# Substitutions in a minibinder against a DUF1579 protein

The starting design was a 64-residue minibinder that laid two helices across the β-strands of its target, a DUF1579 domain-containing protein from Actinomycetota.

Target: MPARVVKVAAGVEETDRPVPVRDDRHQALAVLIGNWINQGETAGGDPILTSDVYEWAPGGFFVVHTAFGKIGEAGVGGVEMIGVDGDGYLSTFYDSFGNVHQSRFEIDGTELRWIGERTRCTVTLADNGTTQLGRHESSADGVTWSPSMTVTLRKTA

Starting design: SFNDLSKKELLELEEGVQEQGATLEKRLKKVPPDSPEAKLIIATMQRYTNQYESNVAPALKQFD

Here is the predicted structure of the unmutated complex.
């Protein structure tokens, strides 16, 4: 049995705390876990090549996704955290230019969706979950959506 | 497999991670040591290093 949690480093009074438990919503995120090679093209024709690794954060409640690579001649990267938020999931992406992008994240069978205010991505899982077929879209007004990138992620491990 | 990428593609991934690392180093110099922001930056740099060393660097060794 896990012991009652004690916050020893801060000198706080010992308290009884429940042991946190992961559930099916956390386990559903495992479809993302792995090392992925991302290749594709922007709507403008620039090639995309990134390394995308999804791994469990300590504790197993959140997925951390770290990406780096190139779009055209530009070096790109970022870190994304995905976890349960209320009755759904929240994705928060921190890009290499200091911006924070939040999206609702959804899992619906073999379809994954990131839904933000001005950007969205729909992924179809293929090849028994070893391929992600992604379509990114953007919108200047939140109403009219245009393709921004088409990508394929292939799992290597 | 990363071993299926061309040498040019692997070098592009290496350049990409080097650019991200350089950016993070510049940011780290601008924040208080041991601050929450500094710790986040260091953790991100470590993730980039681990991924490069696990995936890209071994594949590049195919080409000497």
């Amino acid at each position: 049995m896990p012991a009652r949690v004690v916050k020893v480093a801060a000198g706080v009074e010992e308290t009884d705390r429940p042991v946190p438990v992961r559930d099916d919503r956390h386990q559903a995120l495992a479809v993302l876990i792995g090392n992925w090679i991302n290749q594709g093209e922007t709507a403008g024709g620039d090639p995309i090549l990134t390394s995308d690794v999804y791994e469990w954060a300590p504790g197993g409640f959140f997925v951390v996704h770290t990406a780096f690579g190139k779009i055209g001649e530009a070096g790109v990267g970022g870190v994304e955290m995905i976890g349960v938020d209320g009755d759904g999931y929240l994705s928060t992406f921190y890009d290499s230019f200091g911006n924070v992008h939040q999206s609702r994240f959804e899992i619906d069978g073999t379809e994954l969706r990131w839904i933000g205010e001005r950007t969205r991505c729909t992924v179809t899982l293929a090849d028994n979950g070893t391929t992600q077929l992604g379509r990114h879209e953007s919108s200047a007004d939140g109403v009219t959506w245009s393709p921004s990138m088409t990508v394929t992620l292939r799992k290597t491990a | 497999s990363f071993n299926d990428l061309s040498k040019k593609e692997l070098l592009e991934l290496e350049e990409g991670v080097q650019e991200q690392g350089a950016t993070l180093e510049k940011r780290l110099k601008k924040v208080p040591p041991d601050s929450p922001e500094a710790k986040l930056i260091i953790a991100t740099m470590q993730r980039y290093t681990n991924q490069y060393e696990s995936n890209v660097a071994p594949a590049l060794k195919q080409f000497d």

The binder's N-terminal loop rested on target Ile37, and helix 1 ran from target Gln39 and Leu49 past Lys70 to Ser96. Helix 2 covered target Val53 and Thr66, and both helices met target Phe68. Every structure and every effect on binding here was computed rather than measured. Each variant was made from, and compared with, the best design so far, called the working design.

1. F2S and Y48Q replaced two aromatic residues. Binder Phe2 had rested against target Ile37, Ser51 and Thr156, while binder Tyr48 lay on target Thr66 and Phe68 and hydrogen-bonded to the backbone of Ala67 and Gly78. The variant was expected to bind more weakly than the working design. It could not be placed reliably, perhaps because small or polar groups could not cover the surfaces the rings had buried.

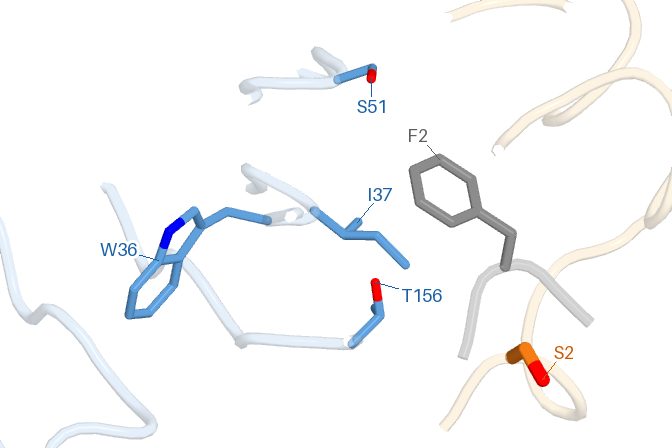
F2S near target Ile37, Ser51 and Thr156, overlaid on the earlier pose, with the old side chain gray, the new one orange and target residues blue. Throughout, dashed lines are the polar contacts of just the one model drawn; a bond that most other predictions lack is treated as absent in the text.

2. F2Q and L5Y changed the two loop residues that shared target Ile37. The substitutions reduced predicted affinity, and no dependable binding arrangement emerged. A polar side chain at position 2 may again have suited that hydrophobic spot poorly, although its effect was not isolated.

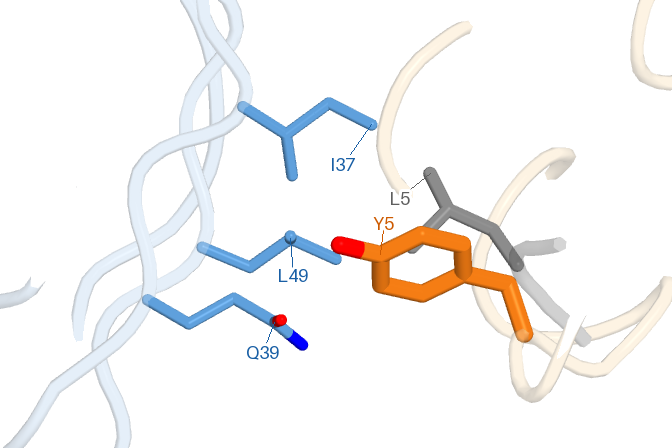
L5Y, overlaid on the earlier pose, near target Ile37, Gln39 and Leu49.

3. R47Y and Y48K altered helix 2, where binder Arg47 had only grazed target Glu55, Val64 and Thr66, beside the closely packed binder Tyr48. Modelled binding deteriorated, and the new contacts were uncertain. Burying a charged lysine against target Phe68 would probably be costly.

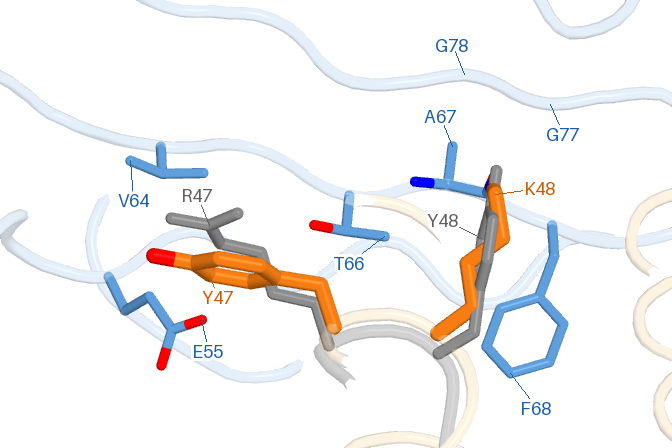
Y48K and R47Y with target Glu55, Val64, Thr66 and Phe68.

4. V17A and Y48W shrank one side chain touching target Phe68 and enlarged another. The pair made little difference to predicted binding and was not kept. Both new residues still met target Phe68; binder Trp48 also touched target Thr66 and Gly77, and binder Gln51 gained hydrogen bonds to target Ser51. An aromatic ring at position 48 apparently could serve without tyrosine's hydrogen bonds.

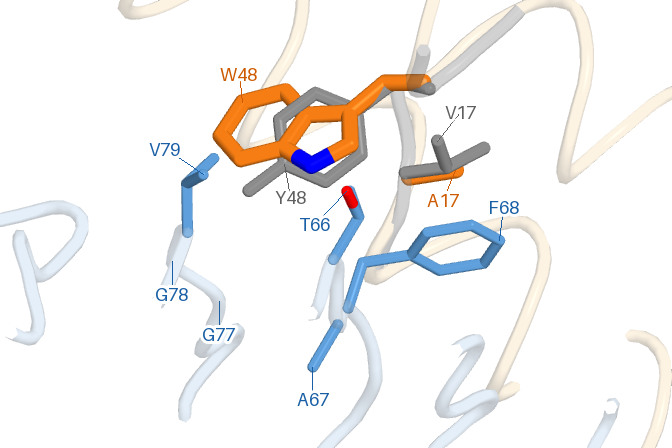
Y48W and V17A with target Thr66, Phe68 and Gly77.

5. F2M, G16D and V17Y replaced the ring on target Ile37, a glycine skimming target Gly69 and Lys70, and the valine on target Phe68. With these in place, the target was predicted to be engaged about as well as by the working design, which was retained. Binder Met2 held target Ile37 and Thr156, suggesting that another hydrophobic group could stand in for phenylalanine. Binder Asp16 and Tyr17 met target Gly69 and Phe68, respectively. New hydrogen bonds to target Ser51 may have offset lost links to Lys70, Gly75 and Val76.

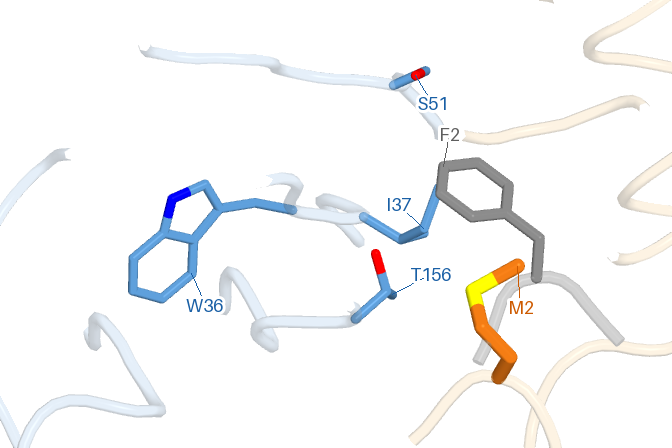
F2M with target Trp36, Ile37, Ser51 and Thr156.

6. R47S, Y48A and Q51F remodelled the stretch over target Thr66, where binder Gln51 had formed a hydrogen bond while also touching target Val53. When they were applied, computed binding went down, and the binder's placement became doubtful. Removing the ring at position 48 and the amide at 51 could each have contributed.

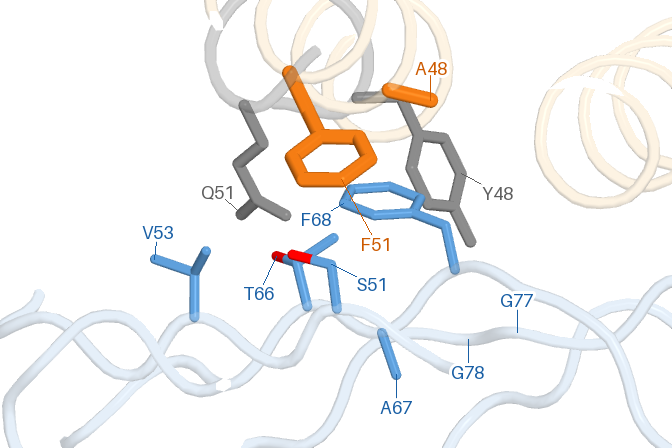
Q51F and Y48A with target Ser51, Val53, Thr66 and Phe68.

7. L5F, E9D and L13F came together. Binder Leu5 had touched target Ile37, binder Glu9 had hydrogen-bonded to target Gln39, and binder Leu13 had sat on target Leu49 and Thr50. Weaker binding was expected of this variant, and its geometry was unresolved. The shorter aspartate might have fallen short of its partner, or the rings might have crowded the strands.

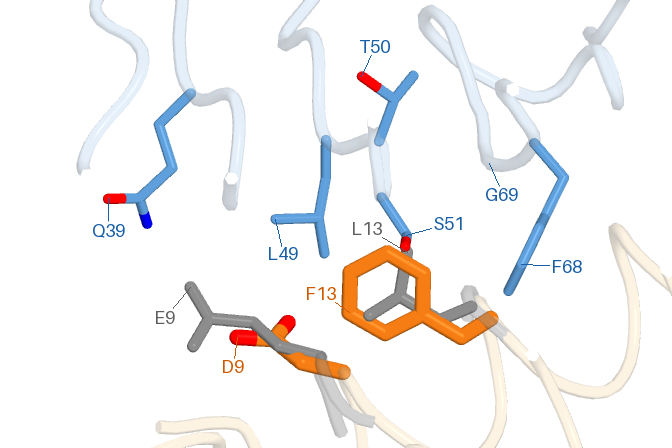
L13F and E9D with target Gln39, Leu49 and Thr50.

8. V17R and E19R replaced the valine on target Phe68 and a glutamate hydrogen-bonded to the backbone of target Gly75. The substitutions were roughly neutral for predicted affinity and were not adopted. Binder Arg17 still lay on target Phe68, while binder Arg19 bonded to the backbone of target Glu73 but approached the like-charged Lys70. A new salt bridge from binder Glu12 to that lysine may have balanced the repulsion.

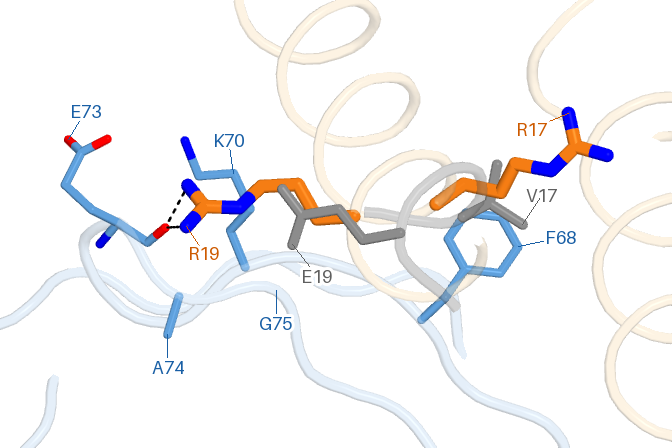
E19R and V17R with target Phe68, Lys70, Glu73 and Gly75.

9. L13V shortened the side chain on target Leu49 and Thr50, and Q20Y replaced a glutamine that lay along target Val76 and Gly77 and hydrogen-bonded to Ser96. Relative to the working design, modelled binding worsened. No trustworthy complex resulted; valine may have left a gap, or tyrosine may have been too bulky so near the target backbone.

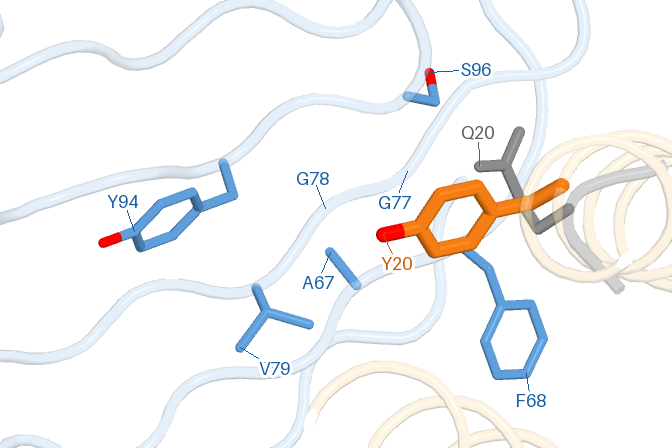
Q20Y with target Gly77, Gly78, Val79 and Ser96.

10. E15D, M45K and Y48I changed the salt-bridge partner of target Lys70, a methionine without lasting target contact, and the ring on target Thr66 and Phe68. The combination hurt predicted binding and left the interface ill-defined. Isoleucine, though hydrophobic, may have been a poor replacement for a flat ring, but the other substitutions could also have mattered.

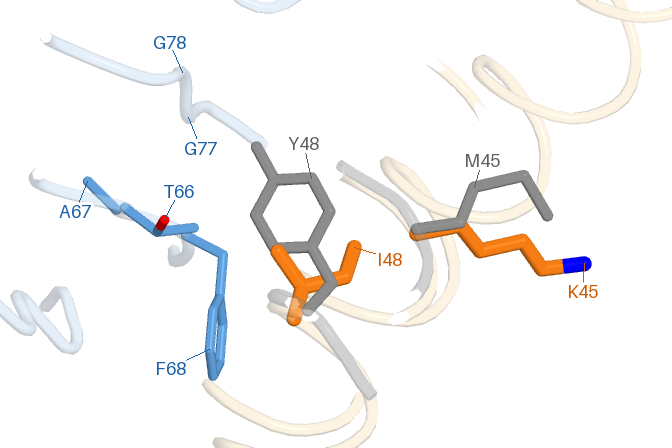
Y48I and M45K with target Thr66, Phe68 and Gly78.

11. E12I and L40F changed one residue in each helix. Binder Glu12 had only brushed target Leu49 and Lys70, and binder Leu40 had no consistent partner on the target. With both in place, the target was engaged far better in the prediction, and this became the working design. Binder Ile12 settled against target Leu49 and Lys70, and binder Phe40 reached target Val79 and Tyr94. Added hydrophobic burial probably explained the gain, though neither site could be credited alone.

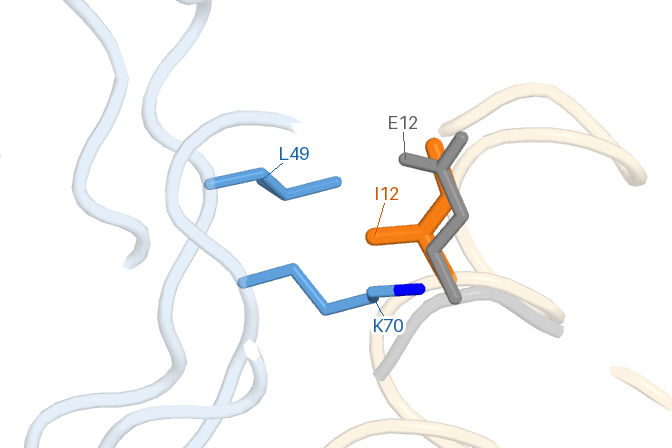
E12I with target Leu49 and Lys70.

12. G16R and R47K replaced the glycine near target Gly69 and Lys70 and an arginine that now paired with target Glu55 and lay across Val64 and Thr66. Once they were made, computed binding fell sharply. Binder Lys47 kept the salt bridge but lost the packing. Binder Arg16 met target Gly69 and Gly75, while neighbouring helix 1 residues lost their links to target Lys70, Gly75 and Val76, possibly displaced by its bulk.

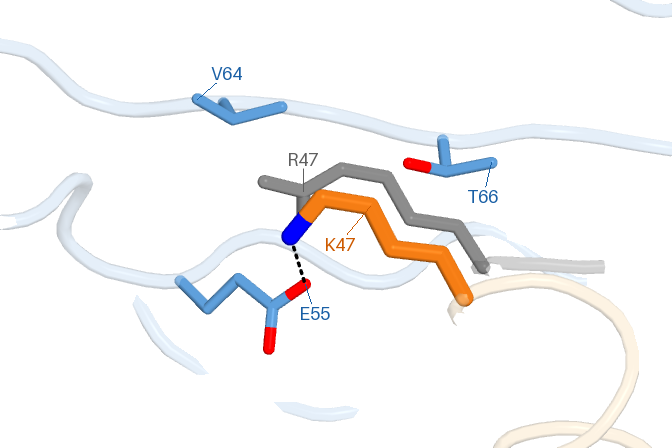
R47K with target Glu55, Val64 and Thr66.

13. S1D, L5Y and I12T changed a serine lightly touching target Ile37 and Thr156, the leucine on target Ile37, and the isoleucine on target Leu49 and Lys70. The variant was expected to bind more tightly and became the working design. Binder Tyr5 spanned target Ile37 and Gln39, binder Thr12 kept both of isoleucine's partners, and binder Asp1 merely skirted the target's C-terminus. Contacts elsewhere were both gained and lost, so no single cause stood out.

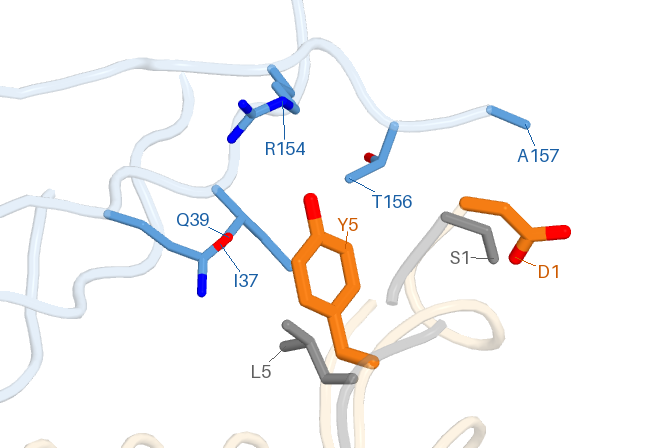
L5Y and S1D with target Ile37, Gln39, Thr156 and Ala157.

14. Y5L restored leucine where tyrosine had covered target Ile37 and Gln39, and Y48F removed a hydroxyl then hydrogen-bonded to target Ser96 and the Gly78 backbone. The substitutions enhanced predicted affinity and were carried forward. Binder Phe48 lay against target Thr66, Phe68 and Gly78, binder Leu5 kept target Ile37, and binder Phe2 and Asn55 picked up contacts with target Ser51. The hydroxyl's bonds may not have repaid the cost of burying it, although Y48F was not tested alone.

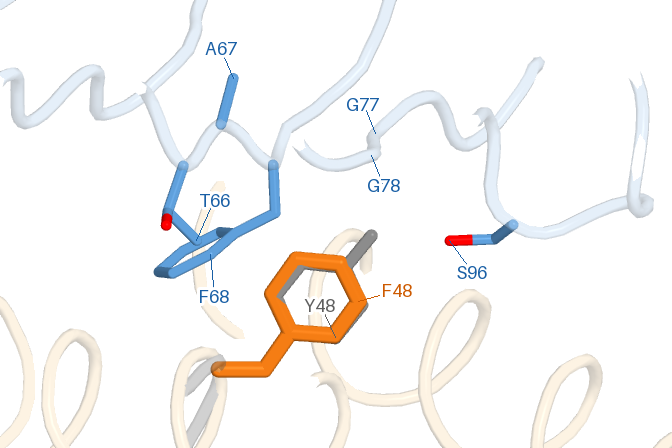
Y48F with target Thr66, Phe68, Gly78 and Ser96.

15. L13H and E15D altered the leucine on target Leu49 and Thr50 and the glutamate paired with target Lys70. With these in place, modelled engagement was far worse, and the binder had no well-defined position. A polar ring plausibly suited the leucine's site badly, and a shorter acid may have struggled to reach the lysine.

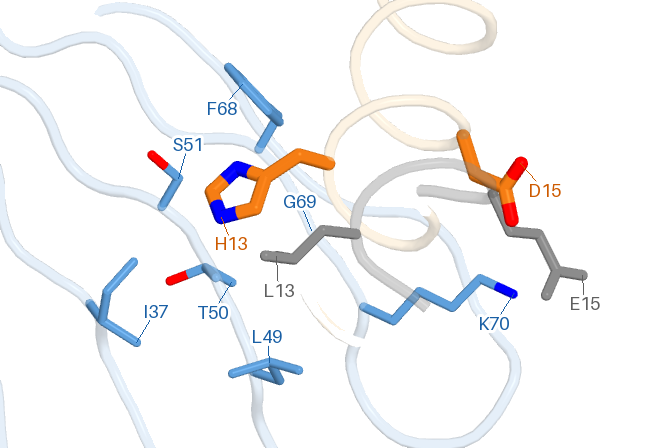
L13H and E15D with target Leu49, Thr50 and Lys70.

16. E9V, R47E and Q51F replaced the binder's polar partners for target Gln39, for Glu55, and for Ser51 and Thr66, respectively. When they were applied, computed binding dropped steeply. The new contacts could not be assigned, but valine and phenylalanine side chains cannot make those hydrogen bonds, and binder Glu47 would likely repel target Glu55.

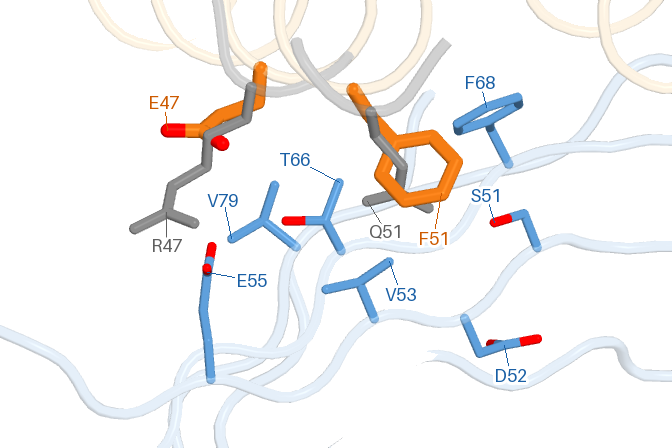
Q51F and R47E with target Ser51, Val53, Glu55 and Thr66.

17. V17A, T23I and Q51R changed the valine on target Phe68, a threonine on target Ser96 and Phe97, and the glutamine bonded to target Ser51 and Thr66. The variant was expected to bind far more weakly. Binder Ala17 and Ile23 kept their predecessors' partners, whereas binder Arg51 traded glutamine's hydrogen bonds for a salt bridge with target Glu55. Binder Gln20 also exchanged backbone bonds to target Gly75 and Gly77 for a bond to Val76. The new charge pair apparently could not compensate for the disturbed hydrogen bonding.

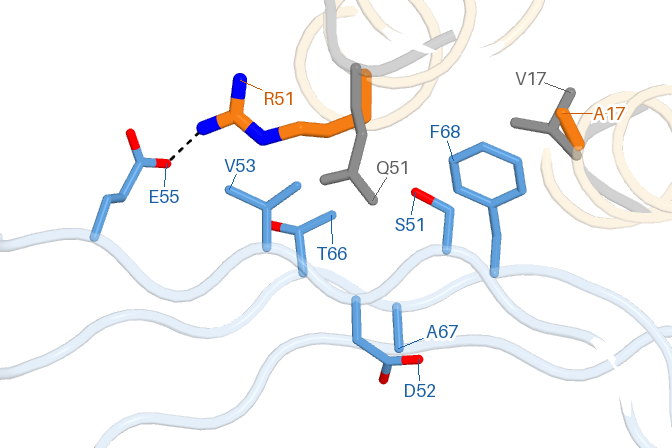
Q51R and V17A with target Ser51, Glu55, Thr66 and Phe68.

18. L13Y, E19R and L24F replaced the leucine on target Leu49 and Thr50, a glutamate now linked to target Lys70 and Gly75, and a leucine on target Ser96. The substitutions greatly reduced predicted affinity, leaving no reliable picture of the interface. E19R had been tolerated in variant 8 but here removed a salt bridge, and crowding by either new ring was also possible.

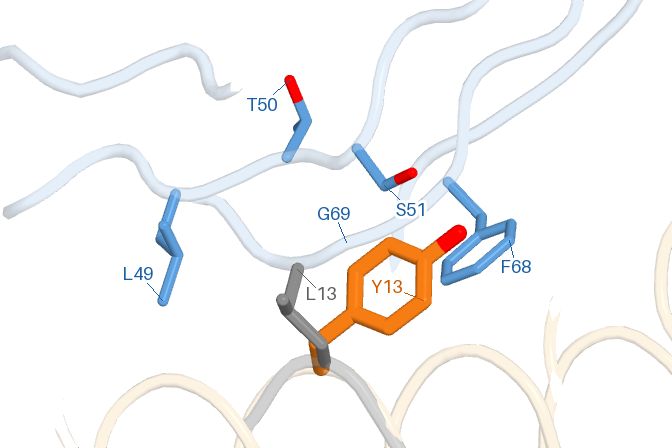
L13Y, overlaid on the earlier pose, near target Leu49, Thr50 and Phe68.

The best design overall was variant 14. It differed from the start by S1D, E12T, L40F and Y48F and was predicted to bind far better, with a confidently modelled interface.

Final design: DFNDLSKKELLTLEEGVQEQGATLEKRLKKVPPDSPEAKFIIATMQRFTNQYESNVAPALKQFD

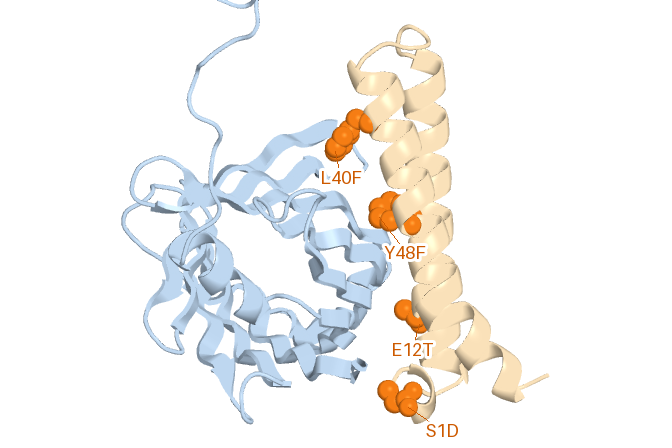
The final complex, with the target pale blue, the binder pale orange and side chains that differ from the start as orange spheres.

The predictions favored an aromatic ring at binder position 48, over target Thr66 and Phe68, with phenylalanine in the best design. Around it they favored a hydrophobic residue at position 2 on target Ile37 and leucine at 13 on target Leu49 and Thr50. The largest step forward paired an uncharged, branched residue at 12 with phenylalanine at 40, reaching target Tyr94. Position 17 accepted small, aromatic and charged side chains.

The favored polar contacts came from binder Gln20 and Gln51, bonding to the target backbone; binder Glu9, meeting target Gln39; binder Glu15 and Glu19, beside target Lys70; and binder Arg47, against target Glu55. Variants were predicted to bind worse whenever they carried a nonaromatic residue at 48, a polar one at 2, a shortened acid at 15, or any tested replacement of binder Leu13, Arg47 or Gln51. These appeared to be the changes to avoid, although each was tested only alongside other substitutions.